# Mutating an antibody Fv against a DUF1059 protein

The target was a DUF1059 domain-containing protein from Acidobacteriota.

Target sequence: MLCFMRRFTMARVLYCNDLVPGCTFEARGDSDEEILAEFADHVSTAHGMANISDGVMEMVCKAIHEEVRVRSRAAGA

Starting Fv: VH: QVQLQQSGAELVRPGTSVKVSCKASGYSSILQEIEWIKQRPGQGLEWIGVILLASGLTNYNEKFRVKATLTADKSSSTAYMQLSSLTSDDSAVYFCARDGYRYWGQGTLVTVSA VL: DIVMTQAAPSVPVTPGESVSISCRSSKSYLNILGNYLIFWFLQRPGQSPQVLIYRVSTRASGVPDRFSGSGSGTAFTLRISRVEAEDVGVYYCMQSTHFPYTFGSGTRLEIK

Backbone model:
């Protein structure tokens, strides 16, 4: 369980801008499935895309980033 | 109708580069992908990589990362593949495909001859 | 890389008979949605490949129902019932669950 990990679990985020230039939407979650569901809903409602092919879904999944949860922005300013 | 039109056959010398194109017609999704596949004469199929037309985001078969460069022009719905430092091993038909391989281009024959 | 093995390089068949073509993967992978992403393609002489089956068993649009796919884990099969002359060509399996995507070596269907 997580009590044996020596560091925090990083948050995961998908930036729509990496896939659709100019789109500022971000999907965040505790699992890749949650992030992909958020992204699918976003592209359906915001971009009119009803379906994502299996191959494109794998590209989207590969674009999910790990993100440090600690507020590094305040420390770096 | 959805179609993929590839550029014409190329006869090139070893050590040069070639750039082949794949133009998508019909409607394209905001996440339109183009896949690239190599087939040497009388041989099987090898996946080269994939590109998203809008973003230019790519994923390559590591075997081809140095050999092939995938680019895209969203405004013309055209994907490009540049093959560098050509050798006889690069002589093949190169296919593009889209929409989960539902649609294939006609293939571009590249012949590398001394 | 996942190796896709088609053990038979060719399969002879008499028109009207049924045939099965086998494909085995070196690893068993499900995608994030819980599906095996296995394709079957037919390439007729001088033509581009065409998809027959995706997601192991889903027939592509316009493909006759005498083509069917099955399998799970590491073993996958394309079945062609009532083979016709137009079915001759090379059949390839492919996995697209894990980069790089990889094809089997192909199985040539030949009329006896």
């Amino acid at each position: 369980m997580l009590c044996f990990m020596r560091r925090f679990t990083m948050a995961r985020v998908l930036y729509c801008n990496d896939l659709v230039p100019g789109c500022t939407f971000e999907a965040r979650g505790d699992s890749d499935e949650e992030i992909l569901a958020e992204f699918a809903d976003h592209v359906s409602t915001a971009h009119g895309m009803a379906n994502i092919s299996d191959g494109v879904m794998e590209m989207v999944c590969k674009a999910i980033h790990e993100e440090v949860r600690v507020r590094s922005r305040a420390a770096g300013a | 109708q959805v179609q993929l039109q590839q550029s014409g056959a190329e006869l090139v010398r070893p050590g040069t580069s070639v750039k082949v194109s794949c133009k998508a017609s019909g409607y394209s999704s905001i996440l339109q992908e183009i896949e690239w596949i190599k087939q040497r004469p009388g041989q099987g199929l090898e996946w080269i990589g994939v590109i998203l037309l809008a973003s230019g985001l790519t994923n390559y078969n590591e075997k081809f990362r140095v050999k092939a460069t995938l680019t895209a022009d969203k405004s013309s719905s055209t994907a490009y593949m540049q093959l560098s430092s050509l050798t006889s091993d690069d002589s093949a038909v190169y296919f593009c495909a889209r929409d989960g391989y539902r649609y294939w281009g006609q293939g571009t024959l590249v012949t590398v001859s001394a | 890389d996942i190796v896709m093995t088609q053990a038979a390089p060719s399969v002879p068949v008499t028109p009207g008979e049924s045939v099965s073509i086998s494909c085995r993967s070196s690893k068993s992978y499900l995608n994030i949605l819980g599906n095996y992403l296995i394709f079957w393609f037919l390439q007729r002489p001088g033509q581009s490949p065409q998809v027959l089956i995706y997601r192991v068993s889903t027939r592509a649009s316009g493909v006759p129902d005498r083509f069917s796919g099955s399998g799970s884990g590491t073993a996958f099969t394309l079945r062609i019932s009532r083979v016709e002359a137009e079915d001759v060509g090379v059949y390839y399996c492919m996995q697209s669950t894990h980069f790089p995507y990889t094809f089997g070596s192909g199985t040539r269907l030949e009329i006896k």

All structures and binding effects below were predicted by a model, so experiments could tell a different story.

## CDR-H1 and the Val20, His47 and Met49 patch

Round 1 combined HC Ile30Val + LC Leu30Arg and was predicted to be advantageous. (HC and LC mark the binder's heavy and light chains, each numbered sequentially; residues without a prefix are the target's.) In CDR-H1, valine lay against Val20, His47 and Met49 just as the larger isoleucine had. LC position 30, in CDR-L1, made no lasting target contact as either leucine or arginine. The contacts therefore did not explain the gain. Both mutations entered the baseline, the best design so far.

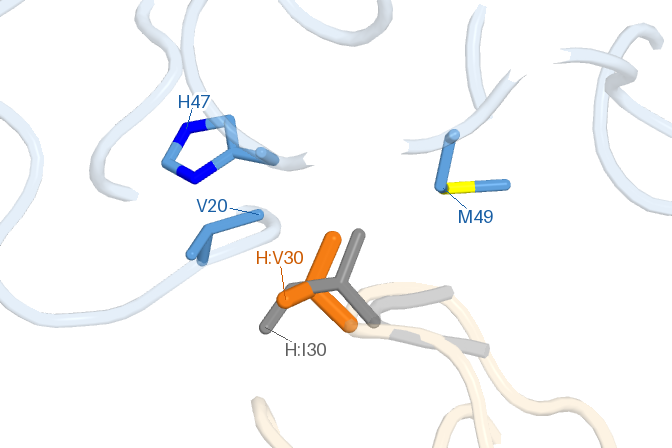
HC Ile30Val beside Val20, His47 and Met49, with the old side chain in gray, the new one in orange and target residues in blue. The close-ups each come from a single predicted structure, whose polar contacts are dashed; the text follows the consensus of the predictions, so the two can differ.

## CDR-H2 and the light-chain loops

With HC Ser55Asp + LC Arg55Lys in round 2, predicted binding was weaker. HC Ser55 in CDR-H2 had rested on Leu19, which the aspartate only grazed. In CDR-L2, LC Arg55 had formed a salt bridge with Asp54, whereas the lysine lay against Ala50. The binder shifted, and HC Leu31 lost Phe39 and Val56. Keeping the positive charge had not preserved the salt bridge, although a carboxylate beside hydrophobic Leu19 could also have caused the move.

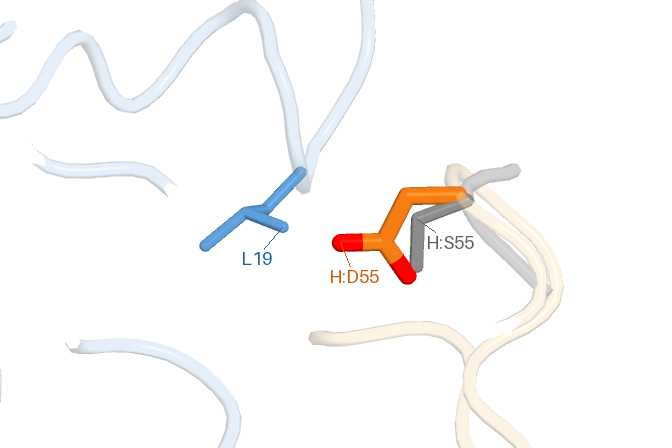
HC Ser55Asp near Leu19, with the old binder superimposed on the new pose.

Round 3, LC Ile32Arg + LC Tyr101Ser, was expected to reduce affinity. LC Ile32 in CDR-L1 had touched Asp32, Glu33 and Leu36; arginine kept Leu36 and formed a salt bridge with Glu33. In CDR-L3, the serine hydrogen-bonded to Asp54, where the tyrosine had only brushed Gly55 and Glu58. But the binder moved, separating HC Val30 from Met49, and HC Leu31 and HC Ser55 from Leu19. The new polar bonds apparently did not repay the lost hydrophobic packing.

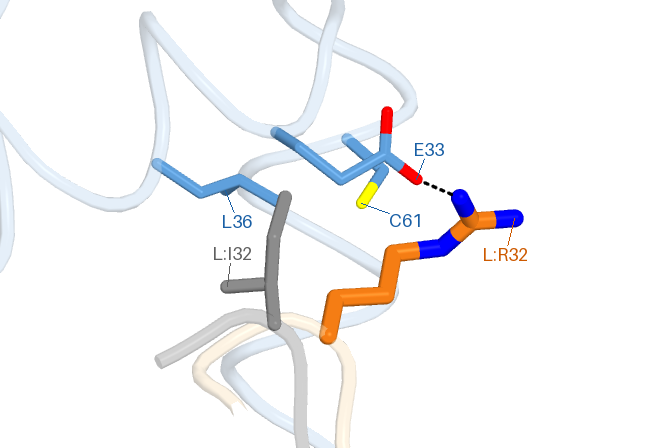
LC Ile32Arg with Glu33, Leu36 and Cys61, the old binder overlaid on the new pose.

HC Thr58Met + LC Ser96Asn, in round 4, was predicted to be harmful. Both sites were peripheral: HC position 58 in CDR-H2 skimmed Met59 before and after, while LC position 96 in CDR-L3 traded a faint contact with Glu58 for one with Ser53. The cost may have arisen elsewhere, since the binder settled differently, with HC Leu31 leaving Val56 and HC Asn59 losing its hydrogen bond and packing with Lys62.

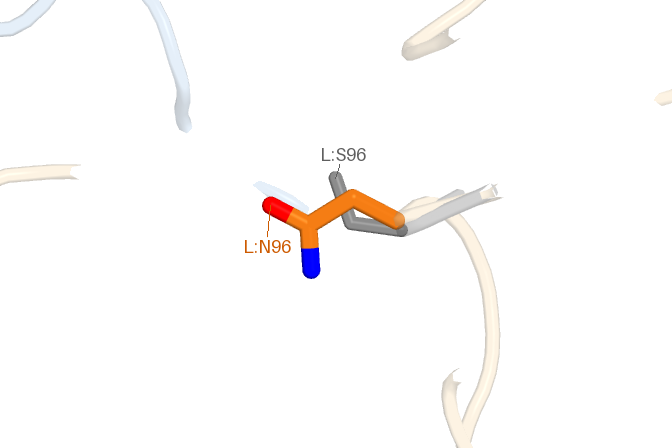
LC Ser96Asn, with the old binder placed on the new pose and no target residue near enough to draw.

Round 5 tested HC Leu57Phe alone, and predicted binding was far weaker. The leucine, in CDR-H2, had leaned on Met59. The phenylalanine variant could not be placed reliably on the target, leaving no new contacts to explain the result. The round 1 design remained the baseline.

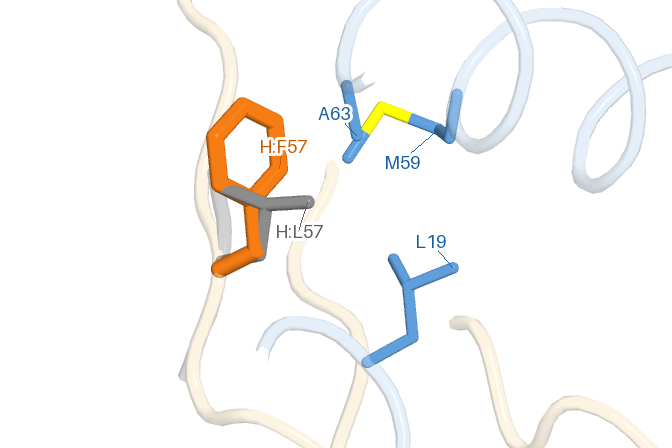
HC Leu57Phe near Leu19, Met59 and Ala63, with the variant superimposed on the earlier design's pose.

## Around Asp54 and the flanking loops

Round 6 brought HC Gly100Asp + LC Leu33Arg, a pair expected to enhance affinity. HC Gly100 in CDR-H3 had hardly reached Ser53, and LC Leu33 in CDR-L1 had had no stable partner. The new aspartate hydrogen-bonded to the backbone of Asp54 and Gly55. The arginine formed a salt bridge with Asp54, hydrogen-bonded to the Ile52 backbone and lay against Met57.

Exposed backbone NH groups near the start of a helix often welcome a carboxylate, and the arginine may have offset the repulsion between HC Asp100 and nearby Asp54. Neither mutation was tested alone, and both were carried into the baseline.

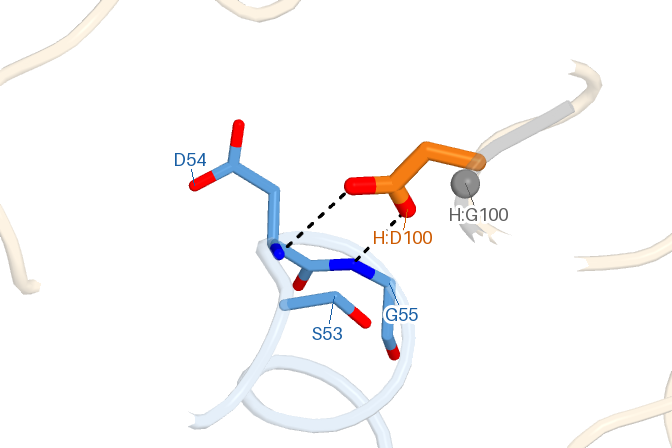
HC Gly100Asp beside Ser53, Asp54 and Gly55.

In round 7, HC Ser55Ile + LC Phe99Arg was predicted to be severely damaging. HC Ser55 had sat against Leu19 and Pro21, and LC Phe99 in CDR-L3 against Glu58 and Lys62. No trustworthy binding mode emerged for the variant. Crowding by the branched isoleucine and repulsion between arginine and Lys62 were both possible, but remained guesses.

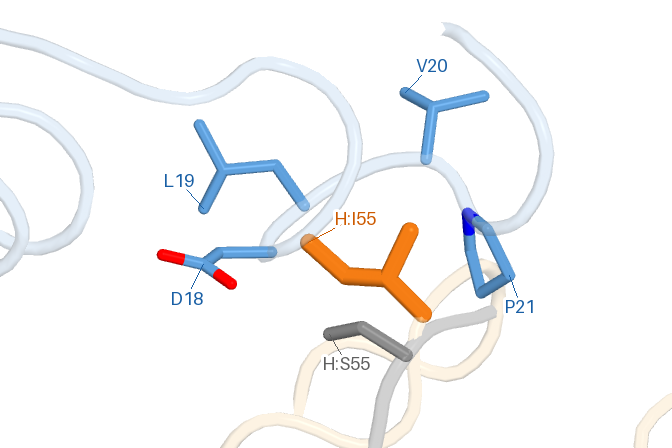
HC Ser55Ile with Asp18, Leu19, Val20 and Pro21, the variant overlaid on the earlier design's pose.

The round 8 variant, HC Asp100Gly + LC Arg55Asn, was expected to be a much weaker binder. Glycine gave up the hydrogen bonds to the Asp54 and Gly55 backbone, and the neutral asparagine replaced the Asp54 salt bridge with a glancing touch on Asn51. The binder repositioned, and HC Leu31 and HC Glu33 came off Val56. This suggested that the polar bonds around Asp54 also helped hold the neighboring packing in place.

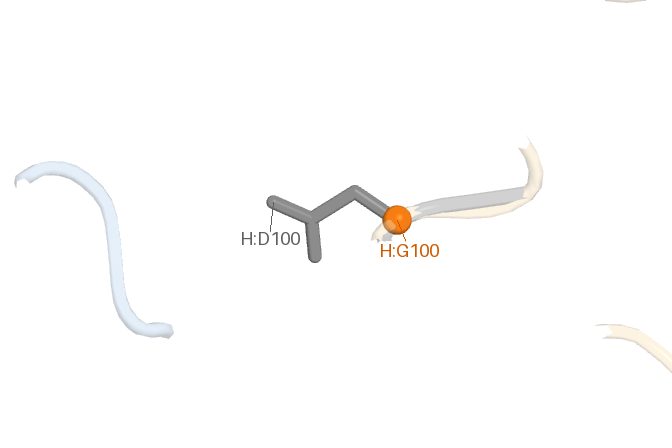
HC Asp100Gly, with the old binder superimposed on the new pose and no target residue within drawing range.

## The Leu19 and Met59 surface and its neighbors

Round 9 applied HC Leu57Phe to the round 6 baseline, where it was predicted to be helpful. Leucine had reached only Met59, but the broader ring spanned Leu19, Met59, Lys62 and Ala63, and HC Leu52 picked up Leu19 as well. The mutation joined the baseline.

The same substitution had fared very badly in round 5, on a design lacking HC Asp100 and LC Arg33. Perhaps that pair steadied the binder enough for the ring to settle on this largely hydrophobic surface. Either way, the mutation's predicted value depended on its background.

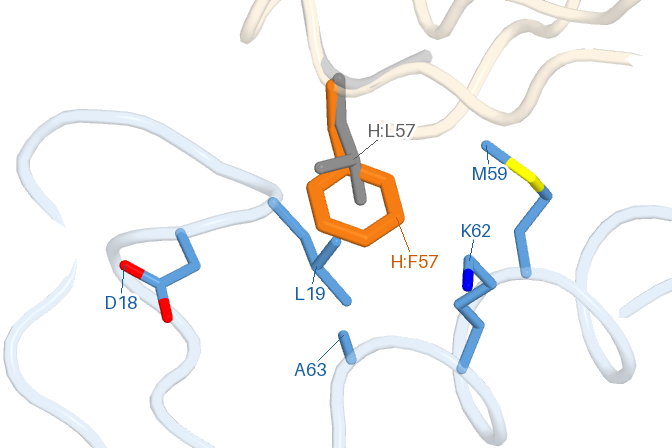
HC Leu57Phe among Asp18, Leu19, Met59, Lys62 and Ala63.

HC Glu33Phe + LC Arg33Phe, in round 10, was expected to reduce affinity sharply. In CDR-H1, the new ring kept the glutamate's contact with Val56 and added Met49 and Met59. The light-chain phenylalanine, unable to reproduce arginine's bonds to Ile52 and Asp54, ended up against Ala40. As the binder shifted, HC Ser29, HC Val30 and HC Leu31 lost Met49, Val20 and Val56, respectively. Extra hydrophobic surface seemed a poor exchange for the existing fit.

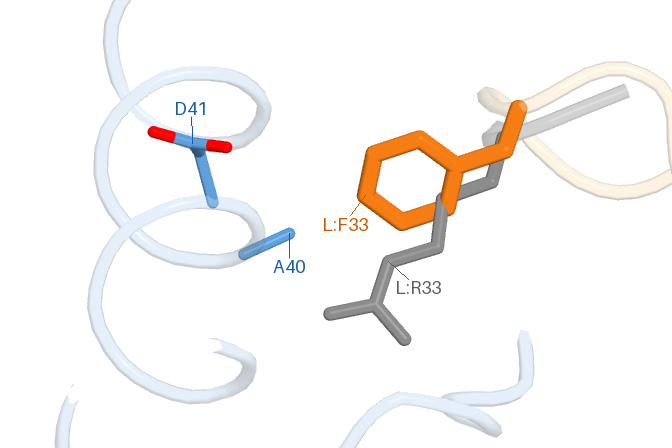
LC Arg33Phe near Ala40 and Asp41, with the old binder overlaid on the new pose.

Round 11 paired HC Ser55Asn + LC Tyr101Trp, and predicted binding was much weaker. Asparagine exchanged serine's packing against Leu19 and Pro21 for a hydrogen bond to the Asp18 backbone. Tryptophan pressed on Glu58, which tyrosine had scarcely reached. Meanwhile HC Leu52 lost Leu19, HC Phe57 lost Ala63, and LC Arg33 lost its bond to the Ile52 backbone.

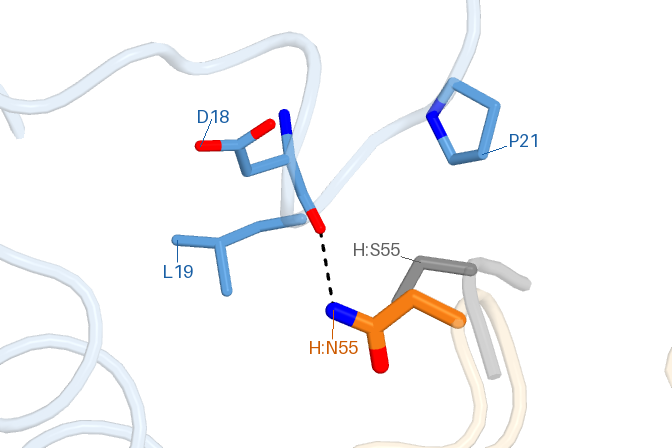
HC Ser55Asn in the double mutant, beside Asp18, Leu19 and Pro21.

Round 12 isolated HC Ser55Asn, which was predicted to be very harmful by itself. The Asp18 hydrogen bond reappeared, as did the same losses at Leu19, Ala63 and Ile52. Asparagine alone was thus enough for a large drop, though that did not prove the tryptophan harmless. Serine's small size probably let CDR-H2 sit close to Leu19, a reading also consistent with the aspartate and isoleucine variants.

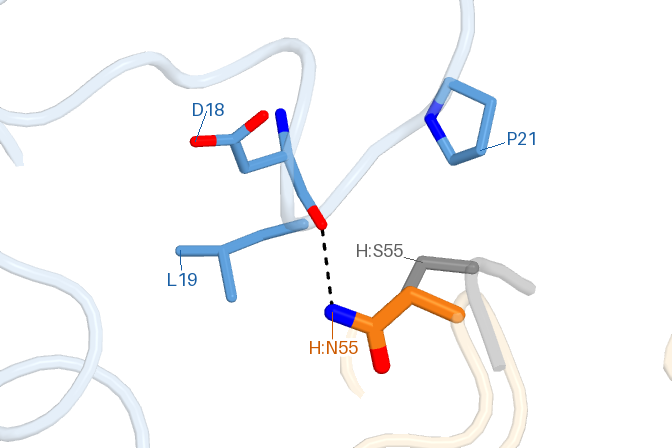
HC Ser55Asn as a single mutation, beside Asp18, Leu19 and Pro21.

For round 13, HC Phe57Ser + LC Phe99Leu was predicted to be highly damaging. Serine only skimmed Asp18 and Met59, giving up the ring's reach from Leu19 to Ala63. The CDR-L3 leucine touched Lys62, whereas the phenylalanine had rested on Glu58. HC Leu52 again lost Leu19, and LC Arg33 its Ile52 bond. Removing the heavy-chain ring looked the likelier cause, but the two mutations were not separated.

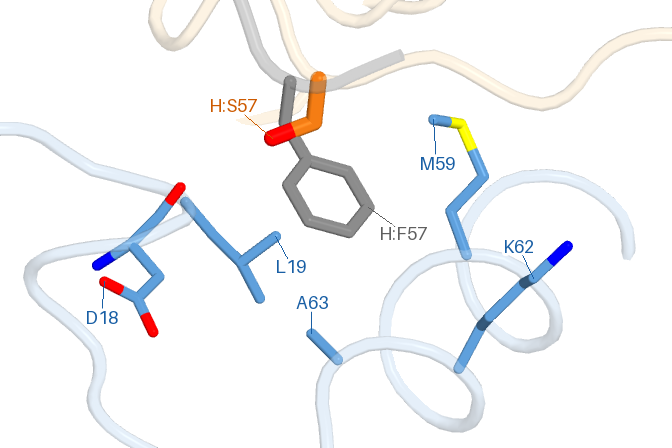
HC Phe57Ser with Asp18, Leu19, Met59, Lys62 and Ala63.

Round 14 introduced HC Leu52Ser + LC Arg33Asn, giving what was expected to be a far weaker binder. HC Leu52 in CDR-H2 had bridged Leu19 and Met59, while LC Arg33 had bonded to Ile52 and Asp54. The variant's placement was too uncertain to interpret. On chemistry alone, serine would have offered little hydrophobic surface, and asparagine lacked arginine's reach and charge.

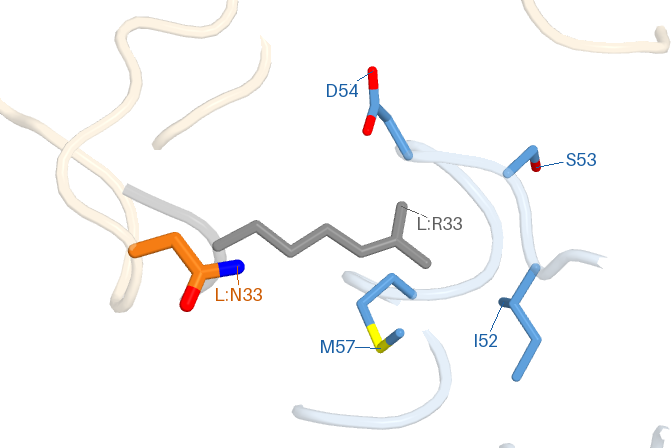
LC Arg33Asn near Ile52, Ser53, Asp54 and Met57, with the variant placed on the earlier design's pose.

## CDR-H1 at Met49 and CDR-H2 at Met59

With HC Val30Leu + LC Ser96Ile in round 15, predicted binding was weaker. Leucine kept valine's contacts with Val20 and His47 but not Met49, which HC Ser29 also lost. The CDR-L3 isoleucine merely brushed Asp54, Gly55 and Glu58, little more than serine had done at Glu58. Since both isoleucine and valine had reached Met49 from HC position 30, beta branching may have suited that site, although the light-chain mutation could have contributed.

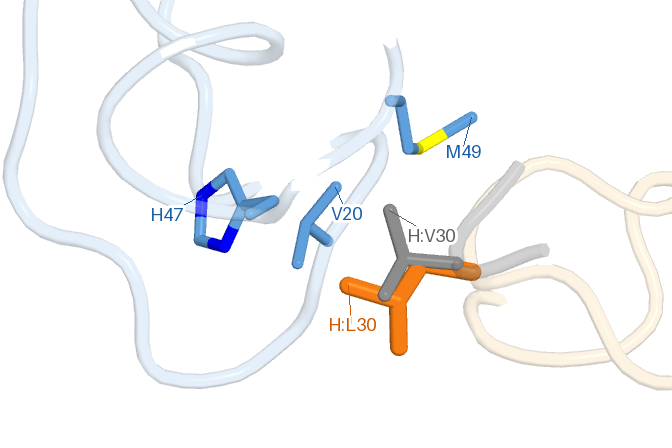
HC Val30Leu beside Val20, His47 and Met49.

HC Ser29Met, in round 16, was predicted to be tolerated, with essentially no change in binding. Serine had rested against Met49, and the longer methionine only grazed it. Elsewhere, HC Asn59 gained Met59 and HC Asp100 gained packing on Asp54, while HC Leu52 lost Leu19. These changes may have balanced out, and the mutation was not carried forward.

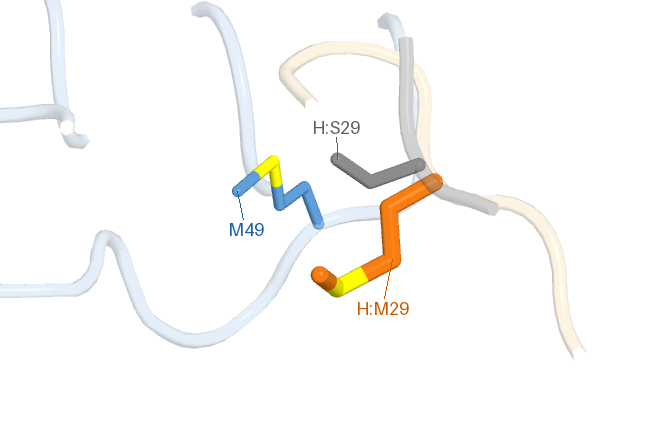
HC Ser29Met next to Met49.

Round 17 tested HC Leu52Trp, which was expected to reduce affinity greatly. Leucine had fitted against Leu19 and Met59, but no convincing complex was predicted with tryptophan. The indole may have been too bulky. Together with the serine variant in round 14, this hinted at a site suited to a medium-sized hydrophobic side chain.

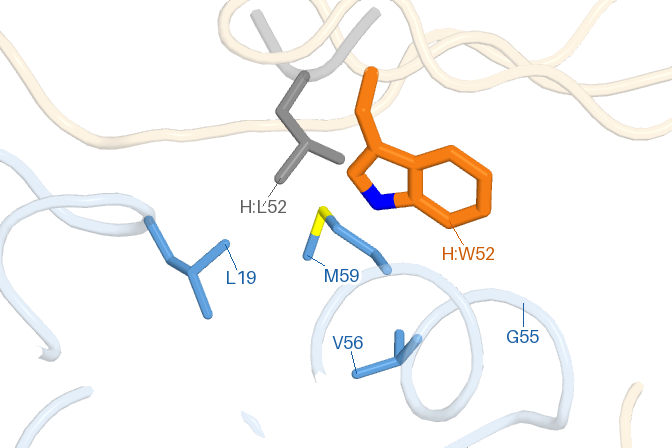
HC Leu52Trp near Leu19, Gly55, Val56 and Met59, with the variant superimposed on the earlier design's pose.

## The whole interface

The best design was the round 9 baseline, carrying HC Ile30Val + HC Leu57Phe + HC Gly100Asp + LC Leu30Arg + LC Leu33Arg. Its predicted binding was far stronger than that of the starting Fv, and its interface was modelled with confidence.

Final Fv: VH: QVQLQQSGAELVRPGTSVKVSCKASGYSSVLQEIEWIKQRPGQGLEWIGVILLASGFTNYNEKFRVKATLTADKSSSTAYMQLSSLTSDDSAVYFCARDDYRYWGQGTLVTVSA VL: DIVMTQAAPSVPVTPGESVSISCRSSKSYRNIRGNYLIFWFLQRPGQSPQVLIYRVSTRASGVPDRFSGSGSGTAFTLRISRVEAEDVGVYYCMQSTHFPYTFGSGTRLEIK

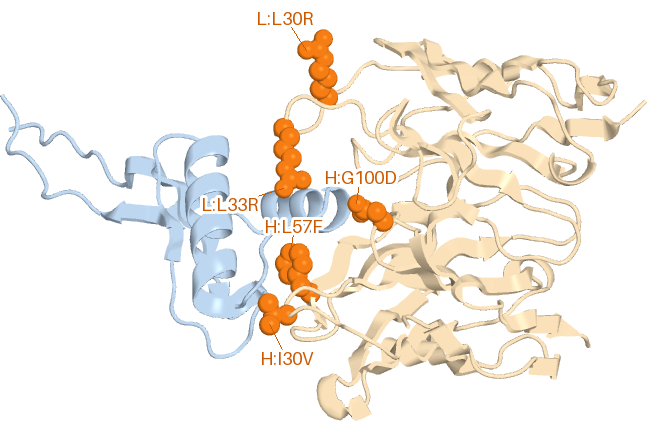
The whole final complex, with the target in pale blue, the binder in pale orange and side chains that differ from the start as orange spheres.

The predictions favored close hydrophobic packing from the heavy chain. HC Val30 covered Val20, His47 and Met49, and HC Leu31, never mutated, reached Leu19, Val20, Phe39, Met49 and Val56. Around Leu19 and Met59, they favored a medium aliphatic residue at HC position 52, a small serine at HC position 55 and an aromatic ring at HC position 57, the ring only once HC Asp100 and LC Arg33 were present.

Around Asp54, they favored specific polar bonds: a carboxylate at HC position 100 for the Asp54 and Gly55 backbone, and arginines at LC positions 33 and 55 for the Asp54 side chain. At the edge, HC position 29 accepted either serine or methionine.

The predictions argued against enlarging HC Ser55, greatly changing the size of HC Leu52, or stripping away the partners of Asp54, though much of that evidence came from paired mutations. They also disfavored new hydrogen bonds or salt bridges that came at the expense of packing on Leu19, Met49 or Val56.